# A minibinder on the surface of Porphyromonas shikimate kinase

The surface of Porphyromonas shikimate kinase covered by this 69-residue minibinder had three parts: a largely hydrophobic helical ridge, a patch of arginines and glycines beside it, and a loop presenting proline, leucine and histidine. All structures and effects on binding described here were computed rather than measured, and they may be mistaken.

Target sequence: MTPEDPRPIFLIGFSGVGKTTIGRHLAEMTGRTFVDTDAYIEKKYHSSITDMFACCGIDKFRKRETVILIELSQYKDLIIATGGGMPCTDNNIDIMKSRGTVVYLYNNMDSLTDRLEICKADRPLVAHLDKEGIRRYVEETLPKRELYYTQAHHTVDVSGMMTIEDEKRMAEHILSVLNTPKS

Starting binder: SKNLKKFAYYMKMLGRFRGDDLAEAYMFIAENFSLEELKELYEENSSDYDETQREFLLQVIKYVKEKQQ

Computed backbone of the complex, before any changes:
């Protein structure tokens, strides 16, 4: 079931689109190792991301993101879920594309707004916003990020994904896309 | 103001942000307050902040100061 190319598979997309849940399903289906870049950076530097910002600021955090991207890109058989801004920083998208296969998990604005509304209690950035406020946040943010996300090798529409069964079906679809020969 | 309410909320919830969301909160503060406003907010709040909150806001202030150069 695993793709013949052993290089990492990078899952990119807006925060909240299901990169982690789909990534874990893909790893289970393929026998690959799942890595979340935020968790990886905290483990590598023995510090929470909050403390990294407090210690050293945003620029150092972004440089550390690139360091761990280069490190992870050298391993085989990984499924890597990136932070939403990592592909948009420096030349990181080019590094990902040269070192592995990049899959953009696309959500249309309505679907993304619905997902953020459901999860907002756990996300201080949007927790205080009503649904219309969340929609405006998505409208202001997503187009800027899509300048980078659309550079992925594959774009997979995961709009409307709500249940565990949906997540599993979507992971199966992504795997099918990854295993399709270019002819 | 709405920016001040959002600032206060973000500082209160600082340890609950996840990676990229924290970067956005950082940039919101850096982009929506002048250097002088940020210094005043620091002086007004620092005695009520924990060490992480104080250091975080000082990093934002440093970022804004360097951006002006």
């Amino acid at each position: 079931m695993t793709p013949e190319d052993p290089r990492p598979i990078f899952l990119i997309g807006f925060s909240g689109v299901g990169k982690t849940t789909i990534g874990r399903h893909l790893a289970e289906m393929t026998g690959r190792t799942f890595v979340d870049t935020d968790a990886y950076i905290e483990k590598k530097y023995h510090s929470s991301i909050t403390d990294m910002f407090a210690c050293c600021g945003i620029d150092k955090f972004r440089k550390r993101e690139t360091v761990i991207l280069i490190e992870l890109s050298q391993y085989k058989d990984l499924i890597i879920a990136t932070g939403g801004g990592m592909p948009c920083t420096d030349n990181n998208i080019d590094i990902m594309k040269s070192r592995g296969t990049v899959v953009y998990l696309y959500n249309n604005m309505d679907s993304l707004t619905d997902r953020l509304e459901i999860c907002k209690a756990d996300r201080p950035l949007v927790a205080h916003l009503d649904k219309e406020g969340i929609r405006r946040y998505v409208e202001e943010t997503l187009p800027k990020r899509e300048l980078y996300y659309t550079q992925a090798h594959h774009t997979v529409d995961v709009s409307g994904m709500m249940t565990i069964e949906d997540e599993k079906r979507m992971a199966e679809h992504i795997l099918s896309v990854l295993n399709t020969p270019k002819s | 103001s709405k920016n001040l309410k959002k600032f206060a909320y973000y500082m209160k919830m600082l340890g609950r942000f996840r990676g990229d969301d924290l970067a956005e909160a950082y940039m919101f503060i850096a982009e929506n307050f002048s250097l002088e406003e940020l210094k005043e907010l620091y002086e007004e709040n620092s005695s009520d902040y924990d060490e992480t909150q104080r250091e975080f806001l000082l990093q934002v202030i440093k970022y804004v100061k360097e951006k002006q150069q």

The binder's helix 2 spanned the site, setting L22, A23, Y26 and M27 against the ridge around target F53 and I58, while its D20, D21 and E24 paired with arginines. Helix 4 also lay on the ridge. Helix 1 and the residues just after it met the target loop around P124 and L125. Each mutant was made from the incumbent, the best design up to that point, and compared with it. Mutations always refer to binder residues.

## Helix 2, between the arginines and the ridge

M13→L/D20→P/E24→D made predicted affinity fall sharply. The binder's D20 had formed salt bridges with target R62 and R145 and a hydrogen bond to the backbone of target G85. Proline stayed near the glycines but could supply none of these bonds, which was probably the main cost. The shorter D24 kept its salt bridge to target R145 but lost target Y137, and L13 lay on target P124 as methionine had.

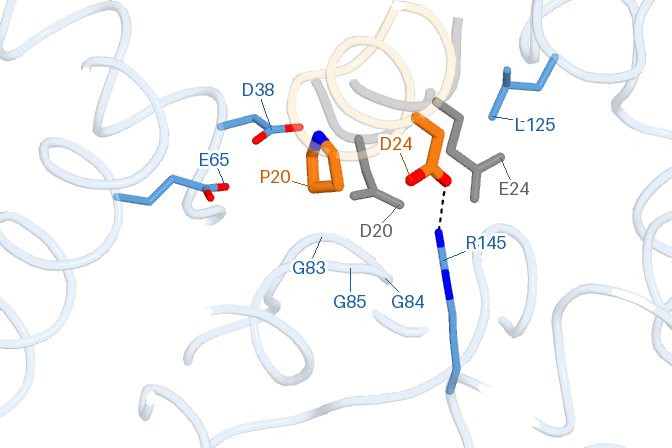
D20→P and E24→D near target G85, L125 and R145, with old side chains in gray, new ones in orange and target residues in blue. Here and below, any dashes link polar atoms that lie close in one sampled model; the description keeps to bonds found in a majority of the models.

With F17→M/E24→D/T52→V, predicted affinity fell. M17 still rested on target P124 and L125, and position 52 only grazed the ridge before and after. D24 stopped packing on target Y137 but kept its hydrogen bond there and its salt bridge to target R145. Losing a rigid ring and shortening the acid may have loosened the fit, though the contacts gave no clear cause.

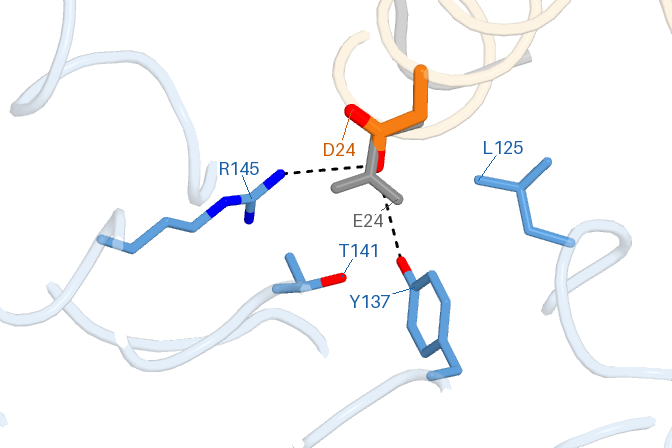
E24→D among target L125, Y137, T141 and R145.

Y26→F raised predicted affinity. Both rings packed on target F53 and I58, and the tyrosine hydroxyl had made no hydrogen bond to the target. Removing it plausibly spared the cost of pulling a polar group out of water against a hydrophobic surface. This mutant became the incumbent.

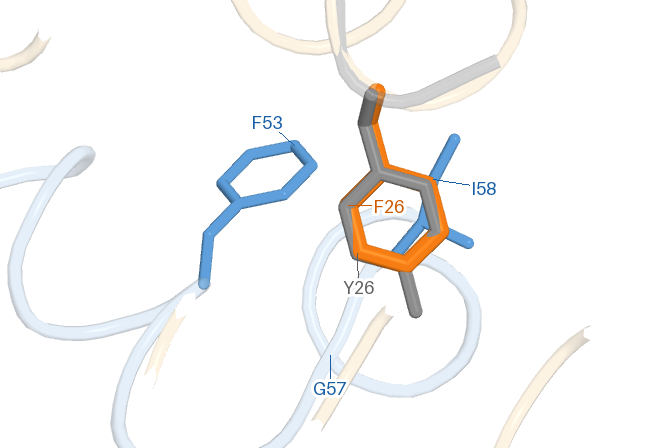
Y26→F beside target F53, G57 and I58.

## The target's loop and the helix 4 contact

Predicted affinity fell steeply for Y10→R/G15→K/A25→R, and the binder could not be placed with confidence. Its Y10 had packed on target L125 and hydrogen-bonded to that residue's backbone, while G15 and A25 had been marginal contacts. Adding long cations near an arginine-rich surface may have been unfavorable, as may the loss of the ring or of the flexible glycine.

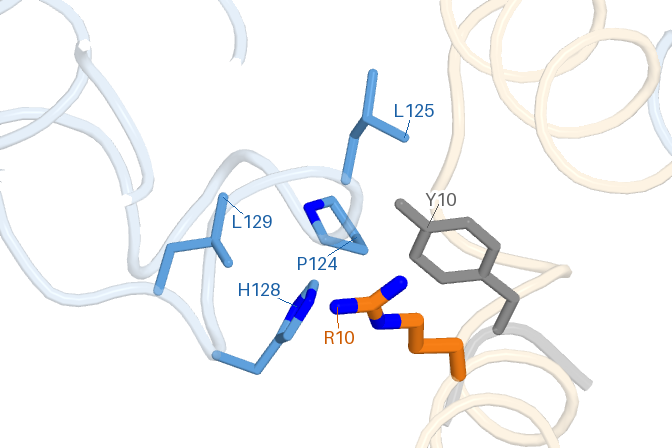
Y10→R with target P124, L125, H128 and L129.

D21→E/F56→Y/Y63→L left predicted affinity about level. E21 exchanged the salt bridge with target R123 for a hydrogen bond to the backbone of target L125. On the ridge, Y56 kept target F53 but lost target A54, and L63 only brushed target I58, where tyrosine had packed. These losses were either minor or offset by other contacts, and the incumbent stayed.

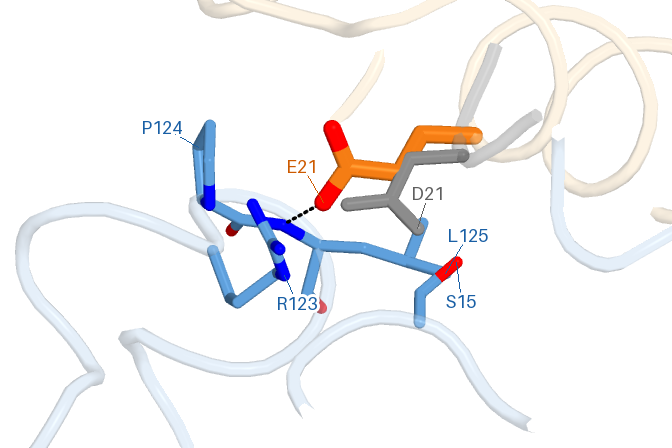
D21→E near target S15, R123, P124 and L125.

R18→Y/F26→M/Q59→V brought a large fall in predicted affinity and left no reliable model of the complex. The binder's Q59 had lain along target A54 to G57, hydrogen-bonding to the backbone of C55 and G57 in that stretch. A valine side chain could not make such bonds, and M26 gave up the ring on target F53 and I58. Both changes may have outweighed any relief from removing R18, which had sat near the like charge of target R123.

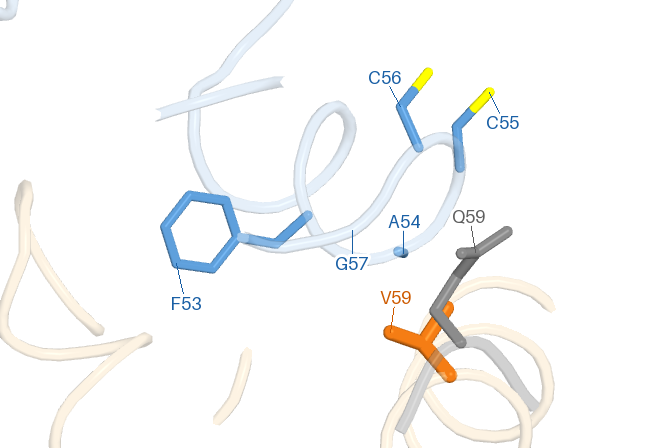
Q59→V by the target stretch from F53 to G57.

For D20→R/A23→E/Q59→N, predicted affinity again fell sharply. R20 found a salt bridge with target E65, but the aspartate's bonds to target S15, R62, G85 and R145 disappeared. E23 picked up target R62 while putting a charge against hydrophobic target F53 and I58. The shorter N59 bonded to the backbone of target A54 instead of C55 and G57. The new pairings evidently did not make up for what was lost.

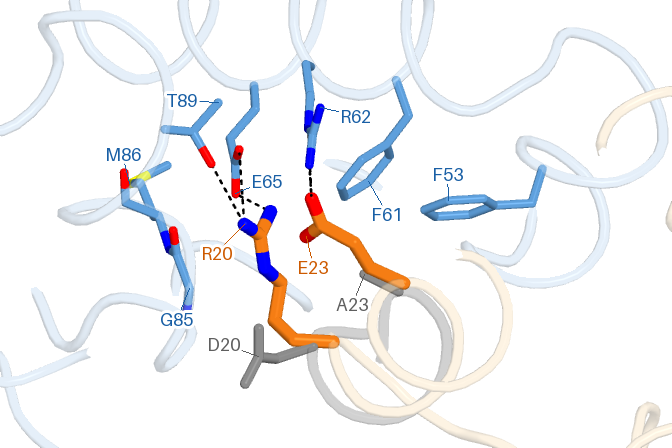
D20→R and A23→E among target F53, F61, R62 and E65.

Y10→E/D21→K/E55→F sent predicted affinity far down, with the binding mode left uncertain. Lysine replaced the acid that had paired with target R123, so attraction probably became repulsion. Glutamate also took the place of the ring on target L125. What F55 did at target A54, where E55 had packed, could not be determined.

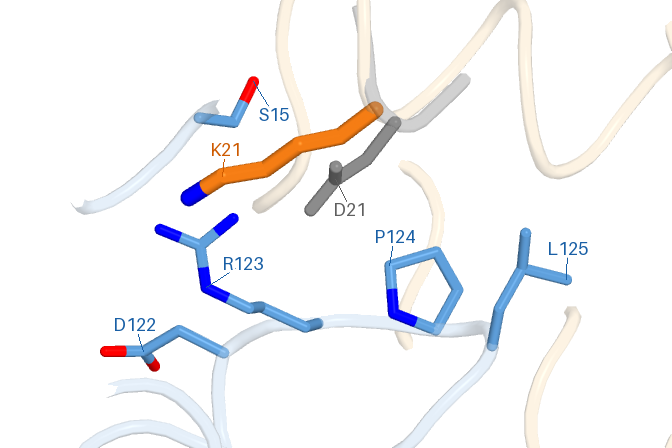
D21→K near target S15, D122, R123, P124 and L125.

## Around the target's P124 and R123

Predicted affinity rose with M13→Q/S46→K/E55→Q. Q13 packed on target P124 and Q55 on target A54, like their predecessors, and position 46 had no lasting contact in either form. The binder's R16 newly settled against target P124. The contacts did little to explain the gain, and no single mutation could be credited. All three were carried into the new incumbent.

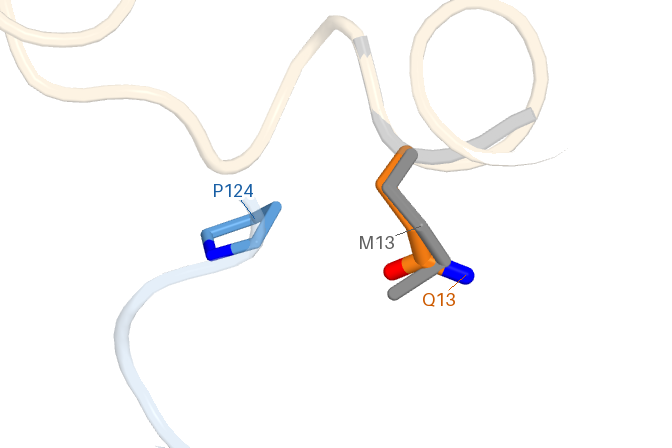
M13→Q next to target P124.

R18→Y/D21→E/F56→Y lowered predicted affinity. Y18 packed on target D38 and E42 and hydrogen-bonded to the latter, whereas arginine had only skimmed target S15. However, E21 lost the salt bridge to target R123, this time with no backbone bond in exchange, and Y56 lost target A54. Since those two mutations had appeared in a neutral mutant, suspicion fell partly on Y18, although the rest of the sequence also differed.

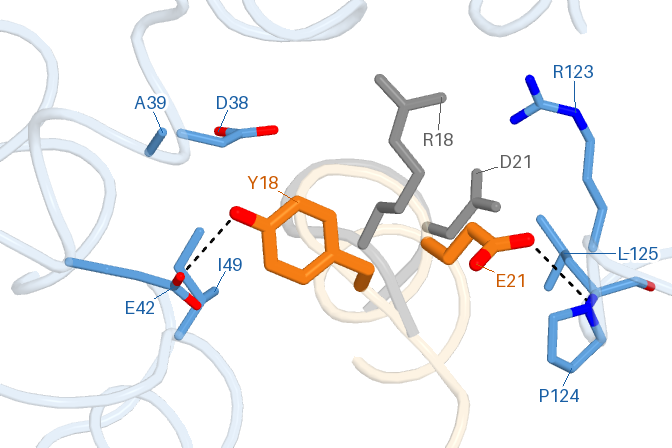
D21→E and R18→Y with target D38, E42, R123 and L125.

A large fall in predicted affinity followed R16→N/D21→M/F56→D, for which no dependable placement emerged. In the incumbent, R16 had hydrogen-bonded to the backbone of target A121, D21 had paired with target R123, and F56 had covered target F53 and A54. Methionine could not form the salt bridge, and aspartate was a poor match for a hydrophobic ridge, so both sides of the interface probably suffered.

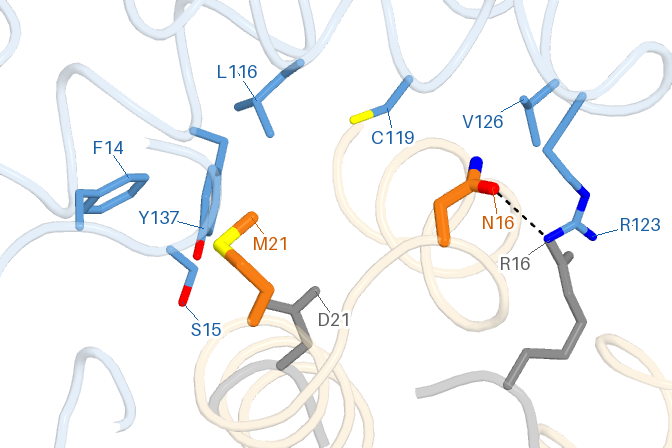
D21→M and R16→N near target S15, C119, R123 and V126.

## The backbone at the end of the ridge

L22→D/E24→D/Q59→M made predicted affinity fall a long way. D22 gained hydrogen bonds to target T50 but placed a charge against target I49 and F53, where leucine had been well suited. D24 kept its polar contacts and came off target L125. M59 covered the same residues as glutamine without the backbone hydrogen bonds, suggesting that filling this space was not enough.

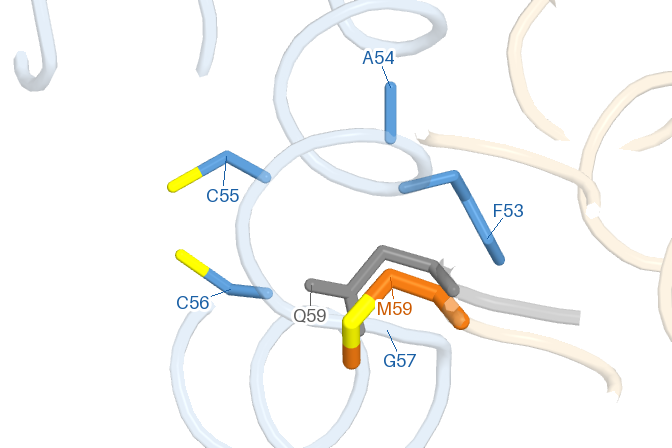
Q59→M along target F53, A54, C55, C56 and G57.

Y10→L/R16→K/Q59→N also produced a steep fall in predicted affinity. L10 scarcely reached target L125 and lost target H128, while K16 gave up the bond to target A121 and most of its contact with target P124. N59 hydrogen-bonded to the backbone of target F53 and A54 rather than C55 and G57. The smaller side chains seemed unable to span the same gaps.

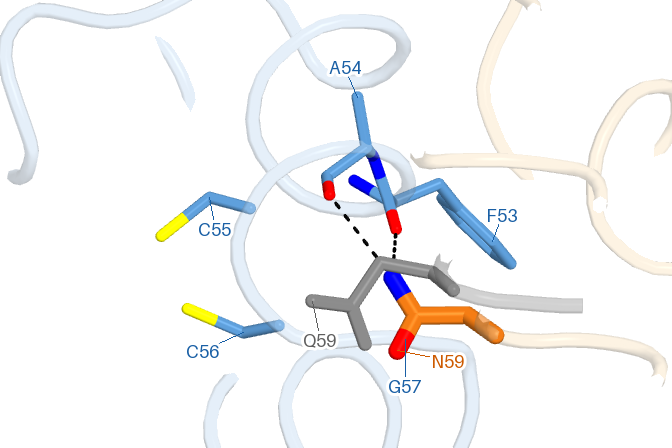
Q59→N beside the target segment from F53 to G57.

Predicted affinity fell with Y10→F/A23→S/Q59→E. F10 preserved the packing on target L125 and H128, though not the hydrogen bond. The more polar S23 made only faint contact with target F53 and I58. E59 had glutamine's length but lacked its amide donor, and the bonds to the target backbone vanished, a likely contributor to the fall.

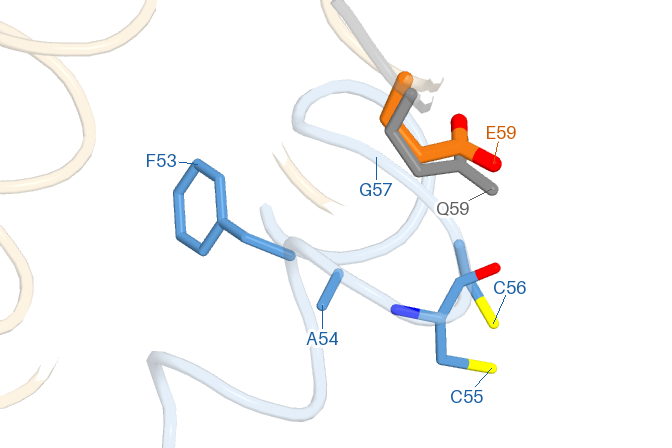
Q59→E with target A54, C55, C56 and G57.

## The flanks of the interface

L14→F/L22→A/Q55→K caused predicted affinity to fall. F14 still packed on target T50, and K55 on target A54. The clearest change was at position 22, where alanine retained target F53 but no longer reached target I49 or T50, probably leaving the ridge underpacked.

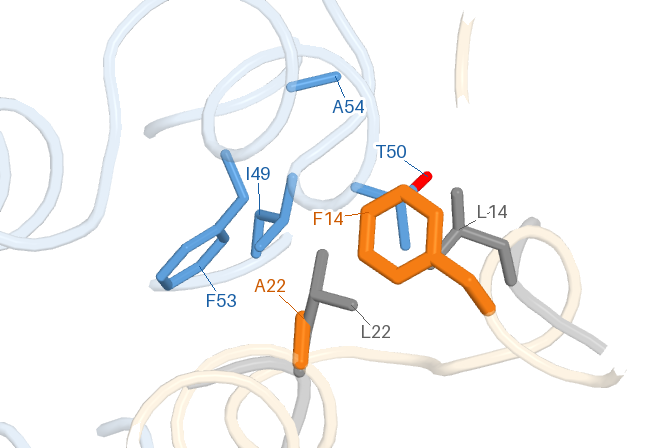
L22→A and L14→F against target I49, T50, F53 and A54.

F17→R/D20→I/E24→R drove predicted affinity far lower, and the binder's position became unresolved. The mutant removed both acids that had paired with target R145, including the one shared with target R62, along with the ring on target P124 and L125. Its added arginines were presumably repelled by this positively charged region.

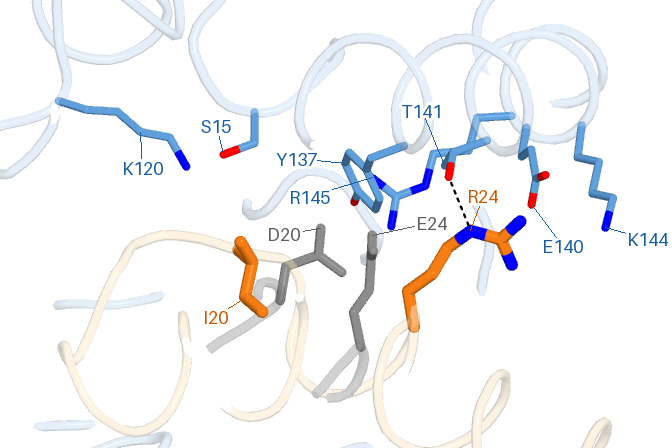
E24→R and D20→I near target S15, Y137, K144 and R145.

With L14→W/G15→N/Q59→E, predicted affinity fell heavily. W14 extended its packing from target T50 to target A54, and N15 remained a glancing contact. E59 again made no backbone hydrogen bonds, and a new salt bridge between binder K67 and target D59 did not rescue the mutant. The bulky tryptophan or the loss of glycine may also have strained the binder's loop.

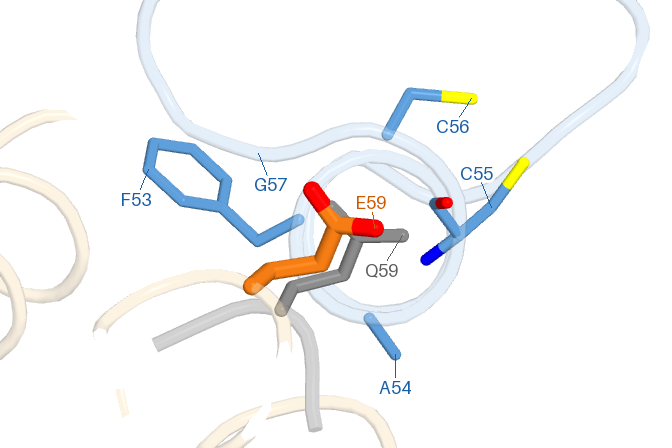
Q59→E near the target residues from F53 to G57.

K6→E/E24→T/Q53→R raised predicted affinity. E6 packed on and hydrogen-bonded to target H128, which lysine had hardly reached, while the binder's R53 made no stable target contact. T24 kept its packing on target L125 but lost the bonds to target Y137 and R145, so these were dispensable here. So were the backbone bonds from binder Y10 and R16, as binder Y9 gained one to target P124. The histidine contact was a plausible source of the gain, though it was not isolated. This mutant became the incumbent.

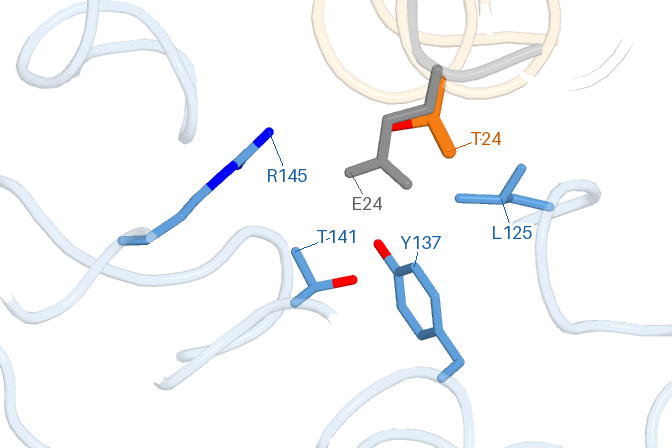
E24→T among target L125, Y137, T141 and R145.

## The interface as a whole

The best design overall carried K6→E/M13→Q/E24→T/Y26→F/S46→K/Q53→R/E55→Q. Its predicted affinity was far above that of the starting binder, and its interface was modelled with confidence.

Final binder: SKNLKEFAYYMKQLGRFRGDDLATAFMFIAENFSLEELKELYEENKSDYDETRRQFLLQVIKYVKEKQQ

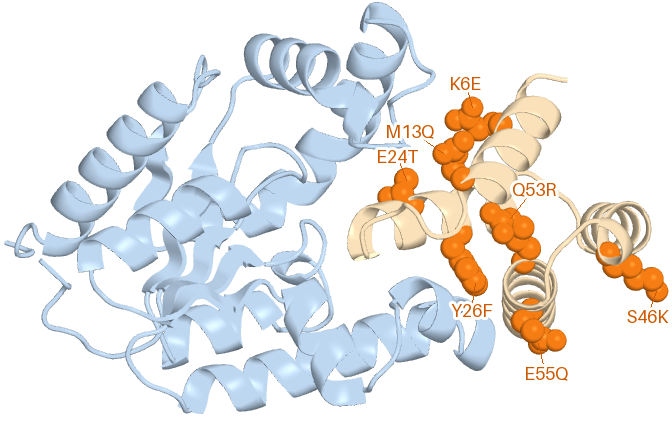
The whole final complex, with the target in pale blue, the binder in pale orange and side chains that differ from the start as orange spheres.

The predictions favored hydrophobic cover for the ridge around target F53, supplied by binder L22, A23, F26 and F56. Only the preference for phenylalanine over tyrosine at position 26 was isolated, so the other lessons are inferences from combined mutations. At the ridge's end, binder Q59 offered the length and amide to bond with the target backbone, and every replacement came with a fall in predicted affinity.

Against the target's arginines, the predictions favored aspartate at binder position 20 and an acid, preferably aspartate, at 21, while 24 could be a neutral threonine. On the target's loop, they favored aromatic rings at binder positions 10 and 17 and possibly glutamate at 6. The changes to avoid were positive charges facing the arginines, acids on the hydrophobic ridge, and shorter side chains at binder positions 10, 22 and 59.